# An antibody Fv against a heavy-metal-associated domain

The binder covered a helical face of a heavy-metal-associated domain protein from Bacillota, a surface running from a cysteine-rich turn across charged and aliphatic side chains to an acidic stretch. Every structure and outcome here came from prediction, and binding was never measured.

Target: MGTITKQYTLEGLCCGNCAAKIKKDVSLLNGVRSADVNTDTALLSLEIDSGWNPDVLSGEITRIAAAHDEDIIVKEALA

Starting Fv: VH: EVQLVESGGGLVQPGKSLKLSCEASGFTFSSYWMHWVRQAPGRGLESVAYIRESGSKTKYADAVKGRFTVSRDNAKNLLFLQMNILKSEDTAMYYCAREDDDIIYWGQGTMVTVSS VL: DIQMTQSPSSLPASLGDRVTINCQASQDILKHVNWYQQKPGKAPKLLIYYADELMDGVPSRFSGSGSGRDSSFTISSLESEDIGSYYCQQTFTELMTFGPGTKLEIK

A model of the two together, with the target as the first chain:
Amino acid sequence: MGTITKQYTLEGLCCGNCAAKIKKDVSLLNGVRSADVNTDTALLSLEIDSGWNPDVLSGEITRIAAAHDEDIIVKEALA
Amino acid sequence: EVQLVESGGGLVQPGKSLKLSCEASGFTFSSYWMHWVRQAPGRGLESVAYIRESGSKTKYADAVKGRFTVSRDNAKNLLFLQMNILKSEDTAMYYCAREDDDIIYWGQGTMVTVSS
Amino acid sequence: DIQMTQSPSSLPASLGDRVTINCQASQDILKHVNWYQQKPGKAPKLLIYYADELMDGVPSRFSGSGSGRDSSFTISSLESEDIGSYYCQQTFTELMTFGPGTKLEIK
């Protein structure tokens, strides 16, 4: 049972309540073991199952973020 | 111990203005989203307005856009609803509400009646 | 804008019945659905939040379930004090929305 770490930037994140809602919702997505949102750096960090499809995950994260603040732009952080 | 107390309701003529207030206590007001929700007599619940923690972003139901303005004073623990160009269909009990995650805490409501 | 629908609009039932109220959202809202009971002349009372979490003090005969677009609310054995109106509500987006309500009546 392997896991990998993925990071996303939540450009425009300016609300602690938005960060908490994004963390909670993303933590419930299939394949996600844990999630953390750093409001100072606007980084979403995930621990995910190694077999999970990253494109599907990115789409769900974008939909979740936009639901809580339509001005947030989700981008995968570069390695 | 969360308390939300609405005030400012009353009888008002169509086309006039009214400002509602909600005084919050028992929690850190500036940490939460706030809402106004209304219910016309004998009718269902209808969201009116949303305002984020800092007050920097607001959203409105279509029926009130351009006429109502939500604002907050975090130093005084007050939420406001400025209602302009009131119509008879704005007649309702108006509730102040705090969102804590998915848990909505409600005030007692203040009645607004728009009638000639 | 997320629209919420609710069925049935009126629900006559007998004491002891198992009753179920359904709610449907216009889009996927995950588990962000709440259920309220409202008695005439009173503010709404939150019974269930986040699809299936009971508020403190709410009897265990009340339950909820659902995810995505569809959710339901169940009273396992109707009691006379359960008469009133019931509303679903989505809390997924900034501007929350409510279902139109279900009036629960003694048959």

Numbering is sequential along each chain. Binder residues are marked heavy or light, and unmarked residues belong to the target.

Initially, the heavy chain met C15, N17, C18, K21, K24 and the acidic D69, E70 and D71, while the light chain lay over K24, D25, R63, A67 and H68. This design was the first lead.

## Heavy K57->Q + light D28->K

Predicted binding deteriorated versus the current lead. Heavy K57 in CDR-H2 gave up salt bridges to D69 and D71, and light D28 in CDR-L1 lost its salt bridge and backbone hydrogen bond to R63. Placing lysine near that arginine was plausibly unfavorable.

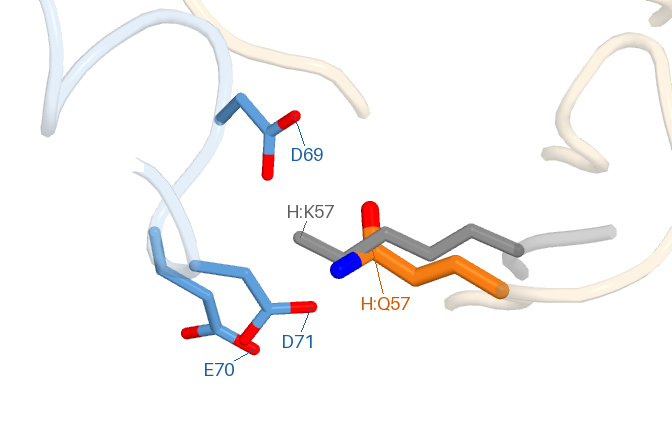
Heavy K57->Q beside D69, E70 and D71, with the old side chain gray, the new one orange and target residues blue. Dashes in these pictures mark polar contacts in a single prediction; the text goes by what most predictions agree on, which may be fewer bonds.

## Heavy K57->N + light Y50->R

We'd expect this variant to bind on par with the current lead. Heavy N57 only grazed D71, and arginine at light 50 in CDR-L2 put like charge beside K24, where tyrosine had rested. New heavy-chain hydrogen bonds to N17 may have compensated.

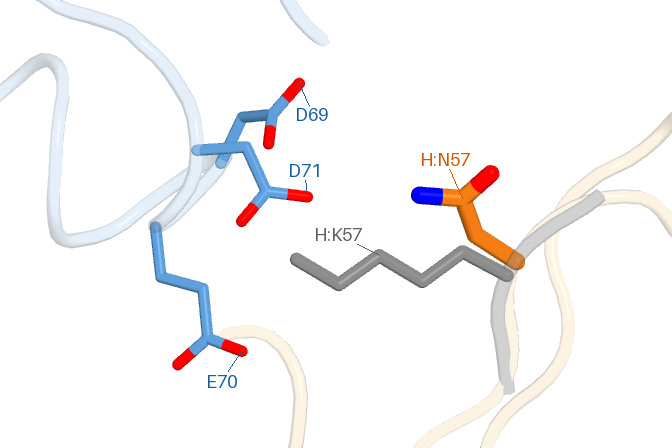
Heavy K57->N with D69, E70 and D71.

## Heavy K57->R + heavy D102->Y

This pair was a neutral change for predicted binding. Heavy R57 extended its salt bridges to E70, while heavy 102 in CDR-H3 traded a K24 salt bridge for contact with K21 and H68 and a hydrogen bond to D25. The acidic stretch seemed to offer little reward.

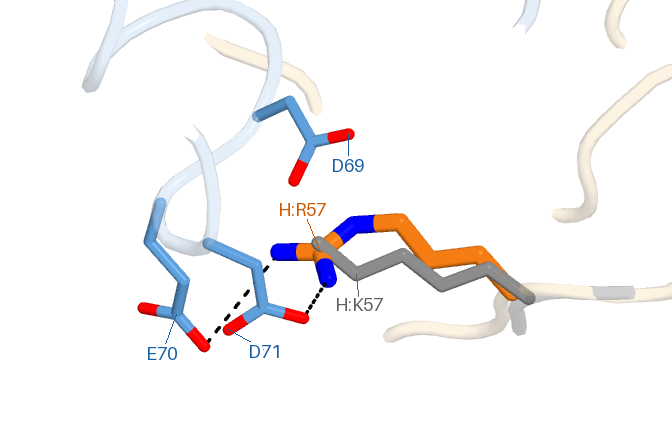
Heavy K57->R with D69, E70 and D71.

## Heavy Y32->D + light F92->V

The prediction placed this variant above the current lead, and it was carried forward. Heavy 32 made no lasting contact either way. In CDR-L3, valine kept phenylalanine's contacts with A67 and H68, including the backbone hydrogen bond. Light H32 gained a hydrogen bond to H68 and light Y50 to D25, so the smaller residue may have let its neighbors settle.

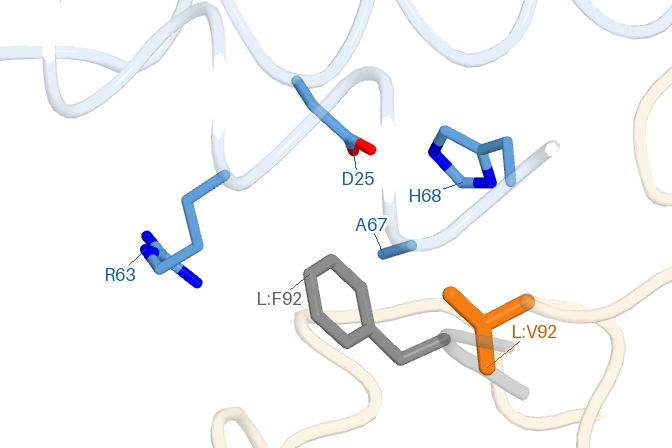
Light F92->V with D25, R63, A67 and H68.

## Light K31->L + light E94->R

This variant lost predicted affinity. Leucine at light 31 rested against L28, which lysine had only brushed. Light 94, however, exchanged one likely repulsion for another: glutamate had been near D69 and E70, and arginine approached K21.

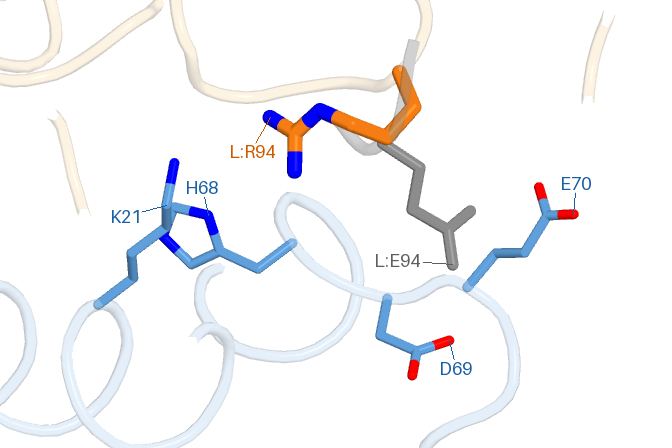
Light E94->R with K21, H68, D69 and E70.

## Heavy W33->Q + heavy D101->Y

The modelled binder was weaker than the current lead. Heavy W33 in CDR-H1 had covered C15, N17 and C18, whereas glutamine reached only N17. Heavy Y101 retained contact with N17 and A20, but both heavy 101 and 102 lost their K24 salt bridges. Either substitution could have been responsible.

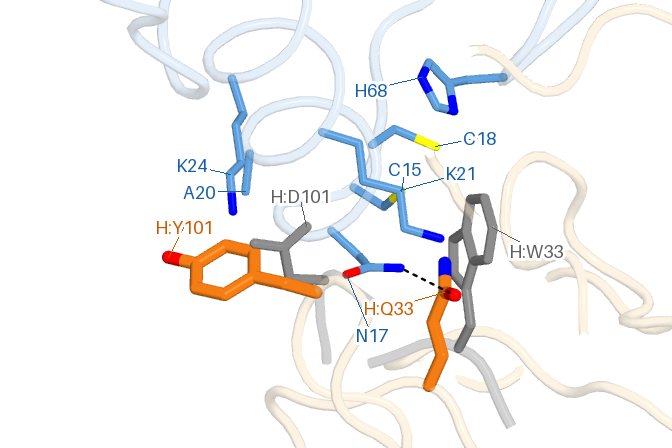
Heavy W33->Q + heavy D101->Y with C15, N17, C18, A20, K21 and K24.

## Heavy S31->D + light K31->Y

Predicted binding improved, making this the current lead. Heavy 31 remained without stable contact. Light Y31 lay against L28, and light L30 gained I64. An aromatic ring plausibly suited that exposed leucine better than lysine did, though the substitutions were not separated.

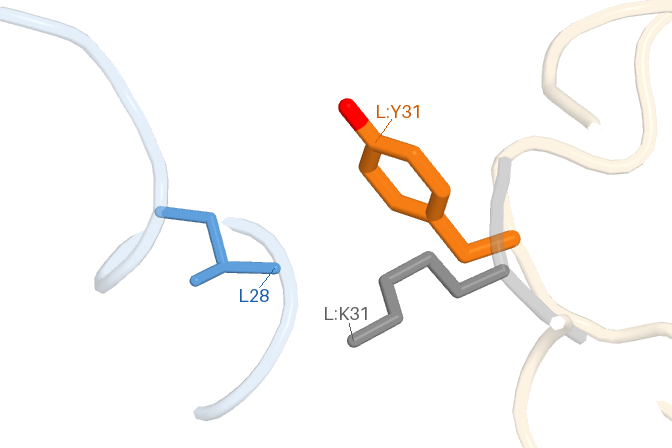
Light K31->Y beside L28.

## Light L30->Y + light H32->F

We'd expect far weaker binding than the current lead's. Light L30 had fitted against D25, I64 and A67, but tyrosine merely skimmed D25 and R63. Phenylalanine filled histidine's place without its hydrogen bonds to D25 and H68, and light D28 lost its R63 salt bridge. Both shape and polarity appeared to matter here.

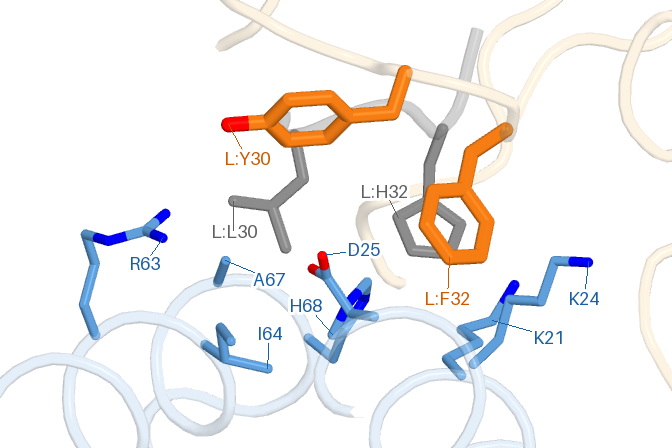
Light L30->Y + light H32->F with K21, K24, D25, R63, I64, A67 and H68.

## Light Y50->R + light V92->F

These substitutions were a setback for predicted binding. Arginine again sat beside K24, now forfeiting tyrosine's L28 contact and D25 hydrogen bond. It had been tolerated earlier, before those contacts formed. Phenylalanine at light 92 touched the same residues as valine, so its bulk added no partners.

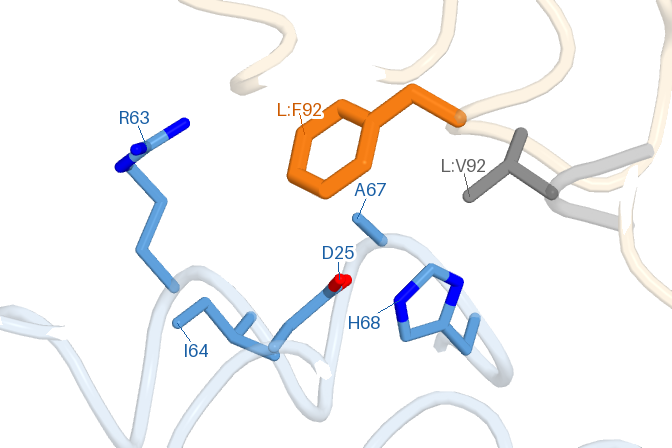
Light V92->F with D25, R63, I64, A67 and H68.

## Heavy W33->D + heavy E53->D

The prediction put this variant level with the current lead. Tryptophan's cover of C15, N17 and C18 largely vanished, as did heavy E53's hydrogen bond to the N17 backbone. Heavy R52 picked up C15 and heavy E99 rearranged against N17, perhaps compensating. The tryptophan was apparently replaceable in this setting.

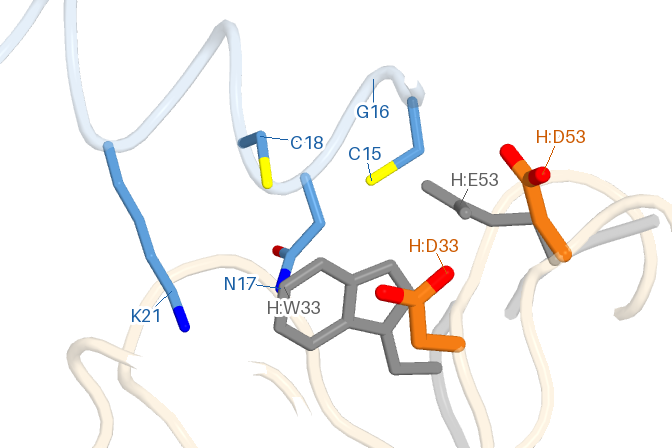
Heavy W33->D + heavy E53->D with C15, G16, N17, C18 and K21.

## Light Y31->L + light V92->Y

This variant's computed affinity fell. Leucine still met L28, and tyrosine still met A67 and H68. Around them, however, light D28 lost its R63 salt bridge, light L30 lost I64, and light H32 lost its H68 hydrogen bond, suggesting that a ring at light 92 crowded CDR-L1.

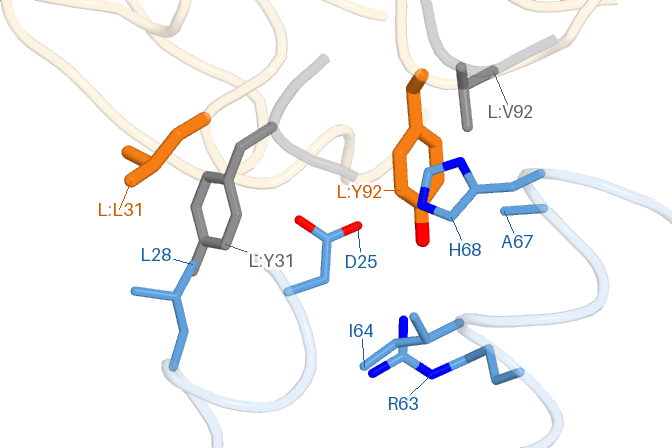
Light Y31->L + light V92->Y with D25, L28, R63, I64, A67 and H68.

## Light L30->I + light Y31->F

The modelled binder was comparable to the current lead. Isoleucine preserved the contacts with D25, I64 and A67, and phenylalanine preserved L28. The hydroxyl of light Y31 therefore seemed dispensable.

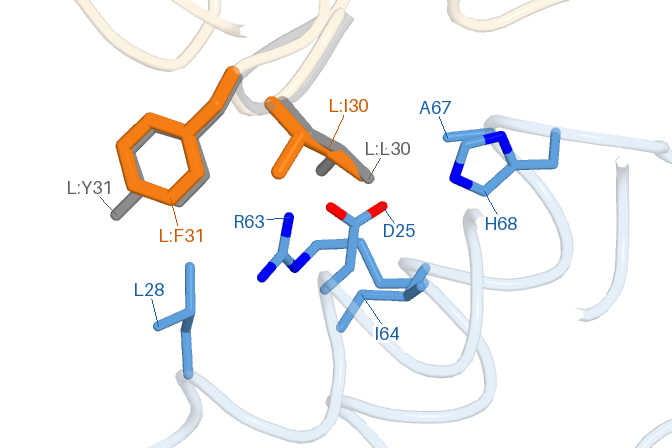
Light L30->I + light Y31->F with D25, L28, R63, I64, A67 and H68.

## Heavy E53->Q + light Y50->Q

Predicted binding deteriorated sharply. Heavy Q53 stayed on C15 but hydrogen-bonded to the backbone of C14 instead of N17. Light Q50 hydrogen-bonded to K24, abandoning tyrosine's hold on D25 and L28. Salt bridges to K24 and R63 also disappeared, and new ones to D69 and E70 evidently did not make up for the losses.

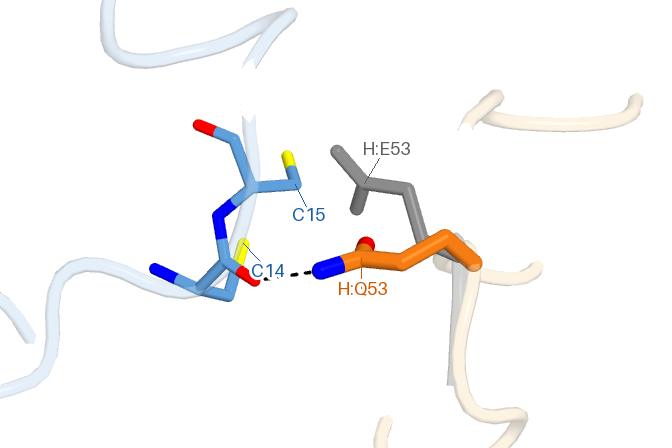
Heavy E53->Q with C14 and C15, the old binder superposed on the new pose.

## Light V92->H + light T93->Y

We'd expect this variant to bind more weakly than the current lead. Light H92 added a hydrogen bond to D25, and light Y93 leaned on A67, which threonine had only grazed. Light H32 meanwhile lost K21 and its H68 hydrogen bond, a possible cost of bulk in CDR-L3.

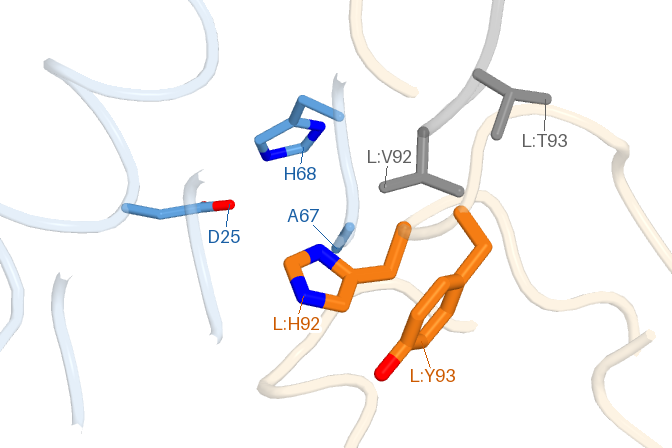
Light V92->H + light T93->Y with D25, A67 and H68.

## Heavy D101->S + light T93->I

This pair was an improvement for predicted binding and became the current lead. Heavy 101 kept its backbone hydrogen bond to N17 and replaced the K24 salt bridge with another backbone hydrogen bond. Heavy D102 now rested against K21 without pairing charges, and light I93 remained peripheral. These contacts did not clearly explain the gain.

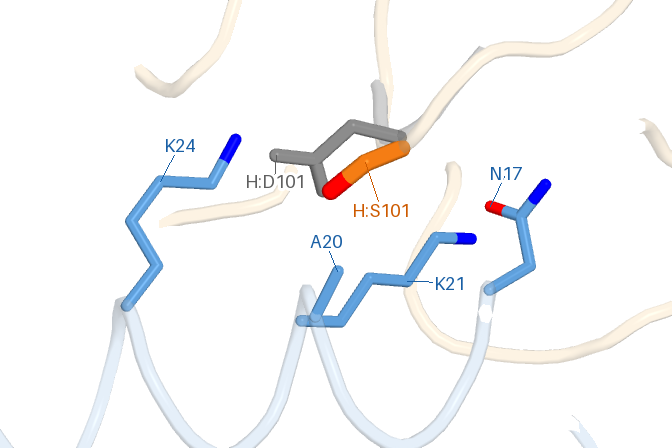
Heavy D101->S with N17, A20, K21 and K24.

## Heavy R52->L + light V92->A

The prediction placed this variant below the current lead. Heavy 52 shifted from C14 to C15, and heavy E53 lost C15 and N17. Alanine at light 92 kept the backbone hydrogen bond to H68 but no longer nestled against it or A67, and was probably too small.

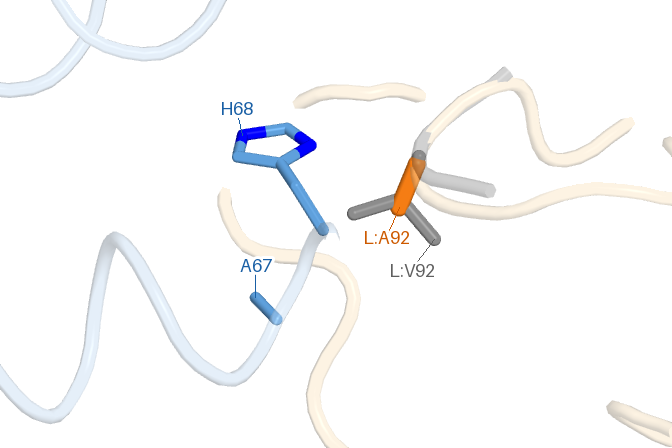
Light V92->A with A67 and H68.

## Light Y31->F + light Y50->A

This variant suffered a large loss of predicted affinity. Light F31 spread from L28 onto K24 and D25, but alanine gave up tyrosine's hydrogen bonds to those residues and its L28 contact. Since phenylalanine at light 31 had been tolerated before, removing light Y50 was the likelier cause.

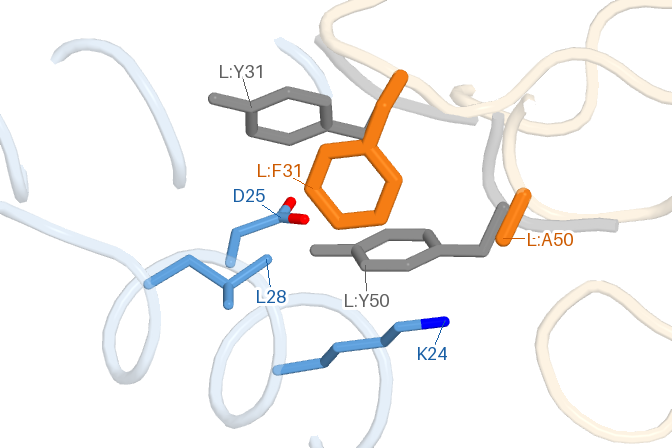
Light Y31->F + light Y50->A with K24, D25 and L28.

## The final design

The best design carried heavy S31->D + Y32->D + D101->S and light K31->Y + F92->V + T93->I. It was predicted to bind far better than the start, with a confidently modelled interface.

Final Fv: VH: EVQLVESGGGLVQPGKSLKLSCEASGFTFSDDWMHWVRQAPGRGLESVAYIRESGSKTKYADAVKGRFTVSRDNAKNLLFLQMNILKSEDTAMYYCAREDSDIIYWGQGTMVTVSS VL: DIQMTQSPSSLPASLGDRVTINCQASQDILYHVNWYQQKPGKAPKLLIYYADELMDGVPSRFSGSGSGRDSSFTISSLESEDIGSYYCQQTVIELMTFGPGTKLEIK

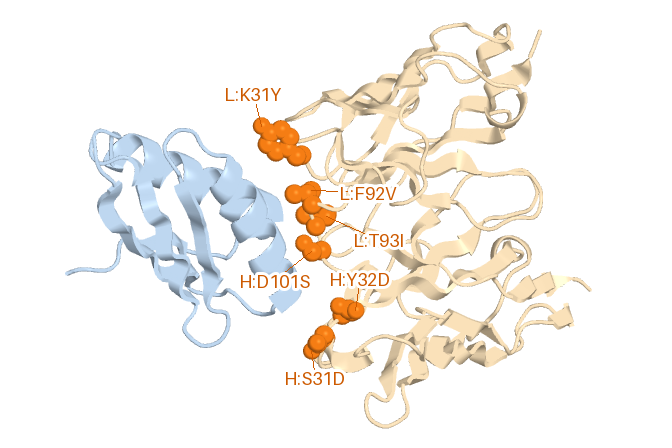
The final complex, with the target pale blue, the binder pale orange and side chains differing from the start as orange spheres.

## What this target wants

Because substitutions came in pairs, individual preferences remain inferences. The predictions favored a close light-chain fit to the helices: leucine or isoleucine at light 30 against I64 and A67, an aromatic at light 31 over L28, and histidine at light 32 bonding to D25 and H68. They also favored tyrosine at light 50 across K24, D25 and L28, valine at light 92 against A67 and H68, and aspartate at light 28 facing R63.

On the heavy chain, the favored design held N17 through backbone hydrogen bonds, with serine at heavy 101 and acidic heavy E99 and D102 facing K21 and K24. Heavy W33 and E53 covered the cysteine-rich turn, although aspartates there were tolerated together.

The predictions argued against rings at light 30 or 92, alanine at light 92, phenylalanine at light 32, a smaller residue at light 50, and positive charge at light 28 or 94. Extra salt bridges to D69, E70 and D71 brought no evident benefit.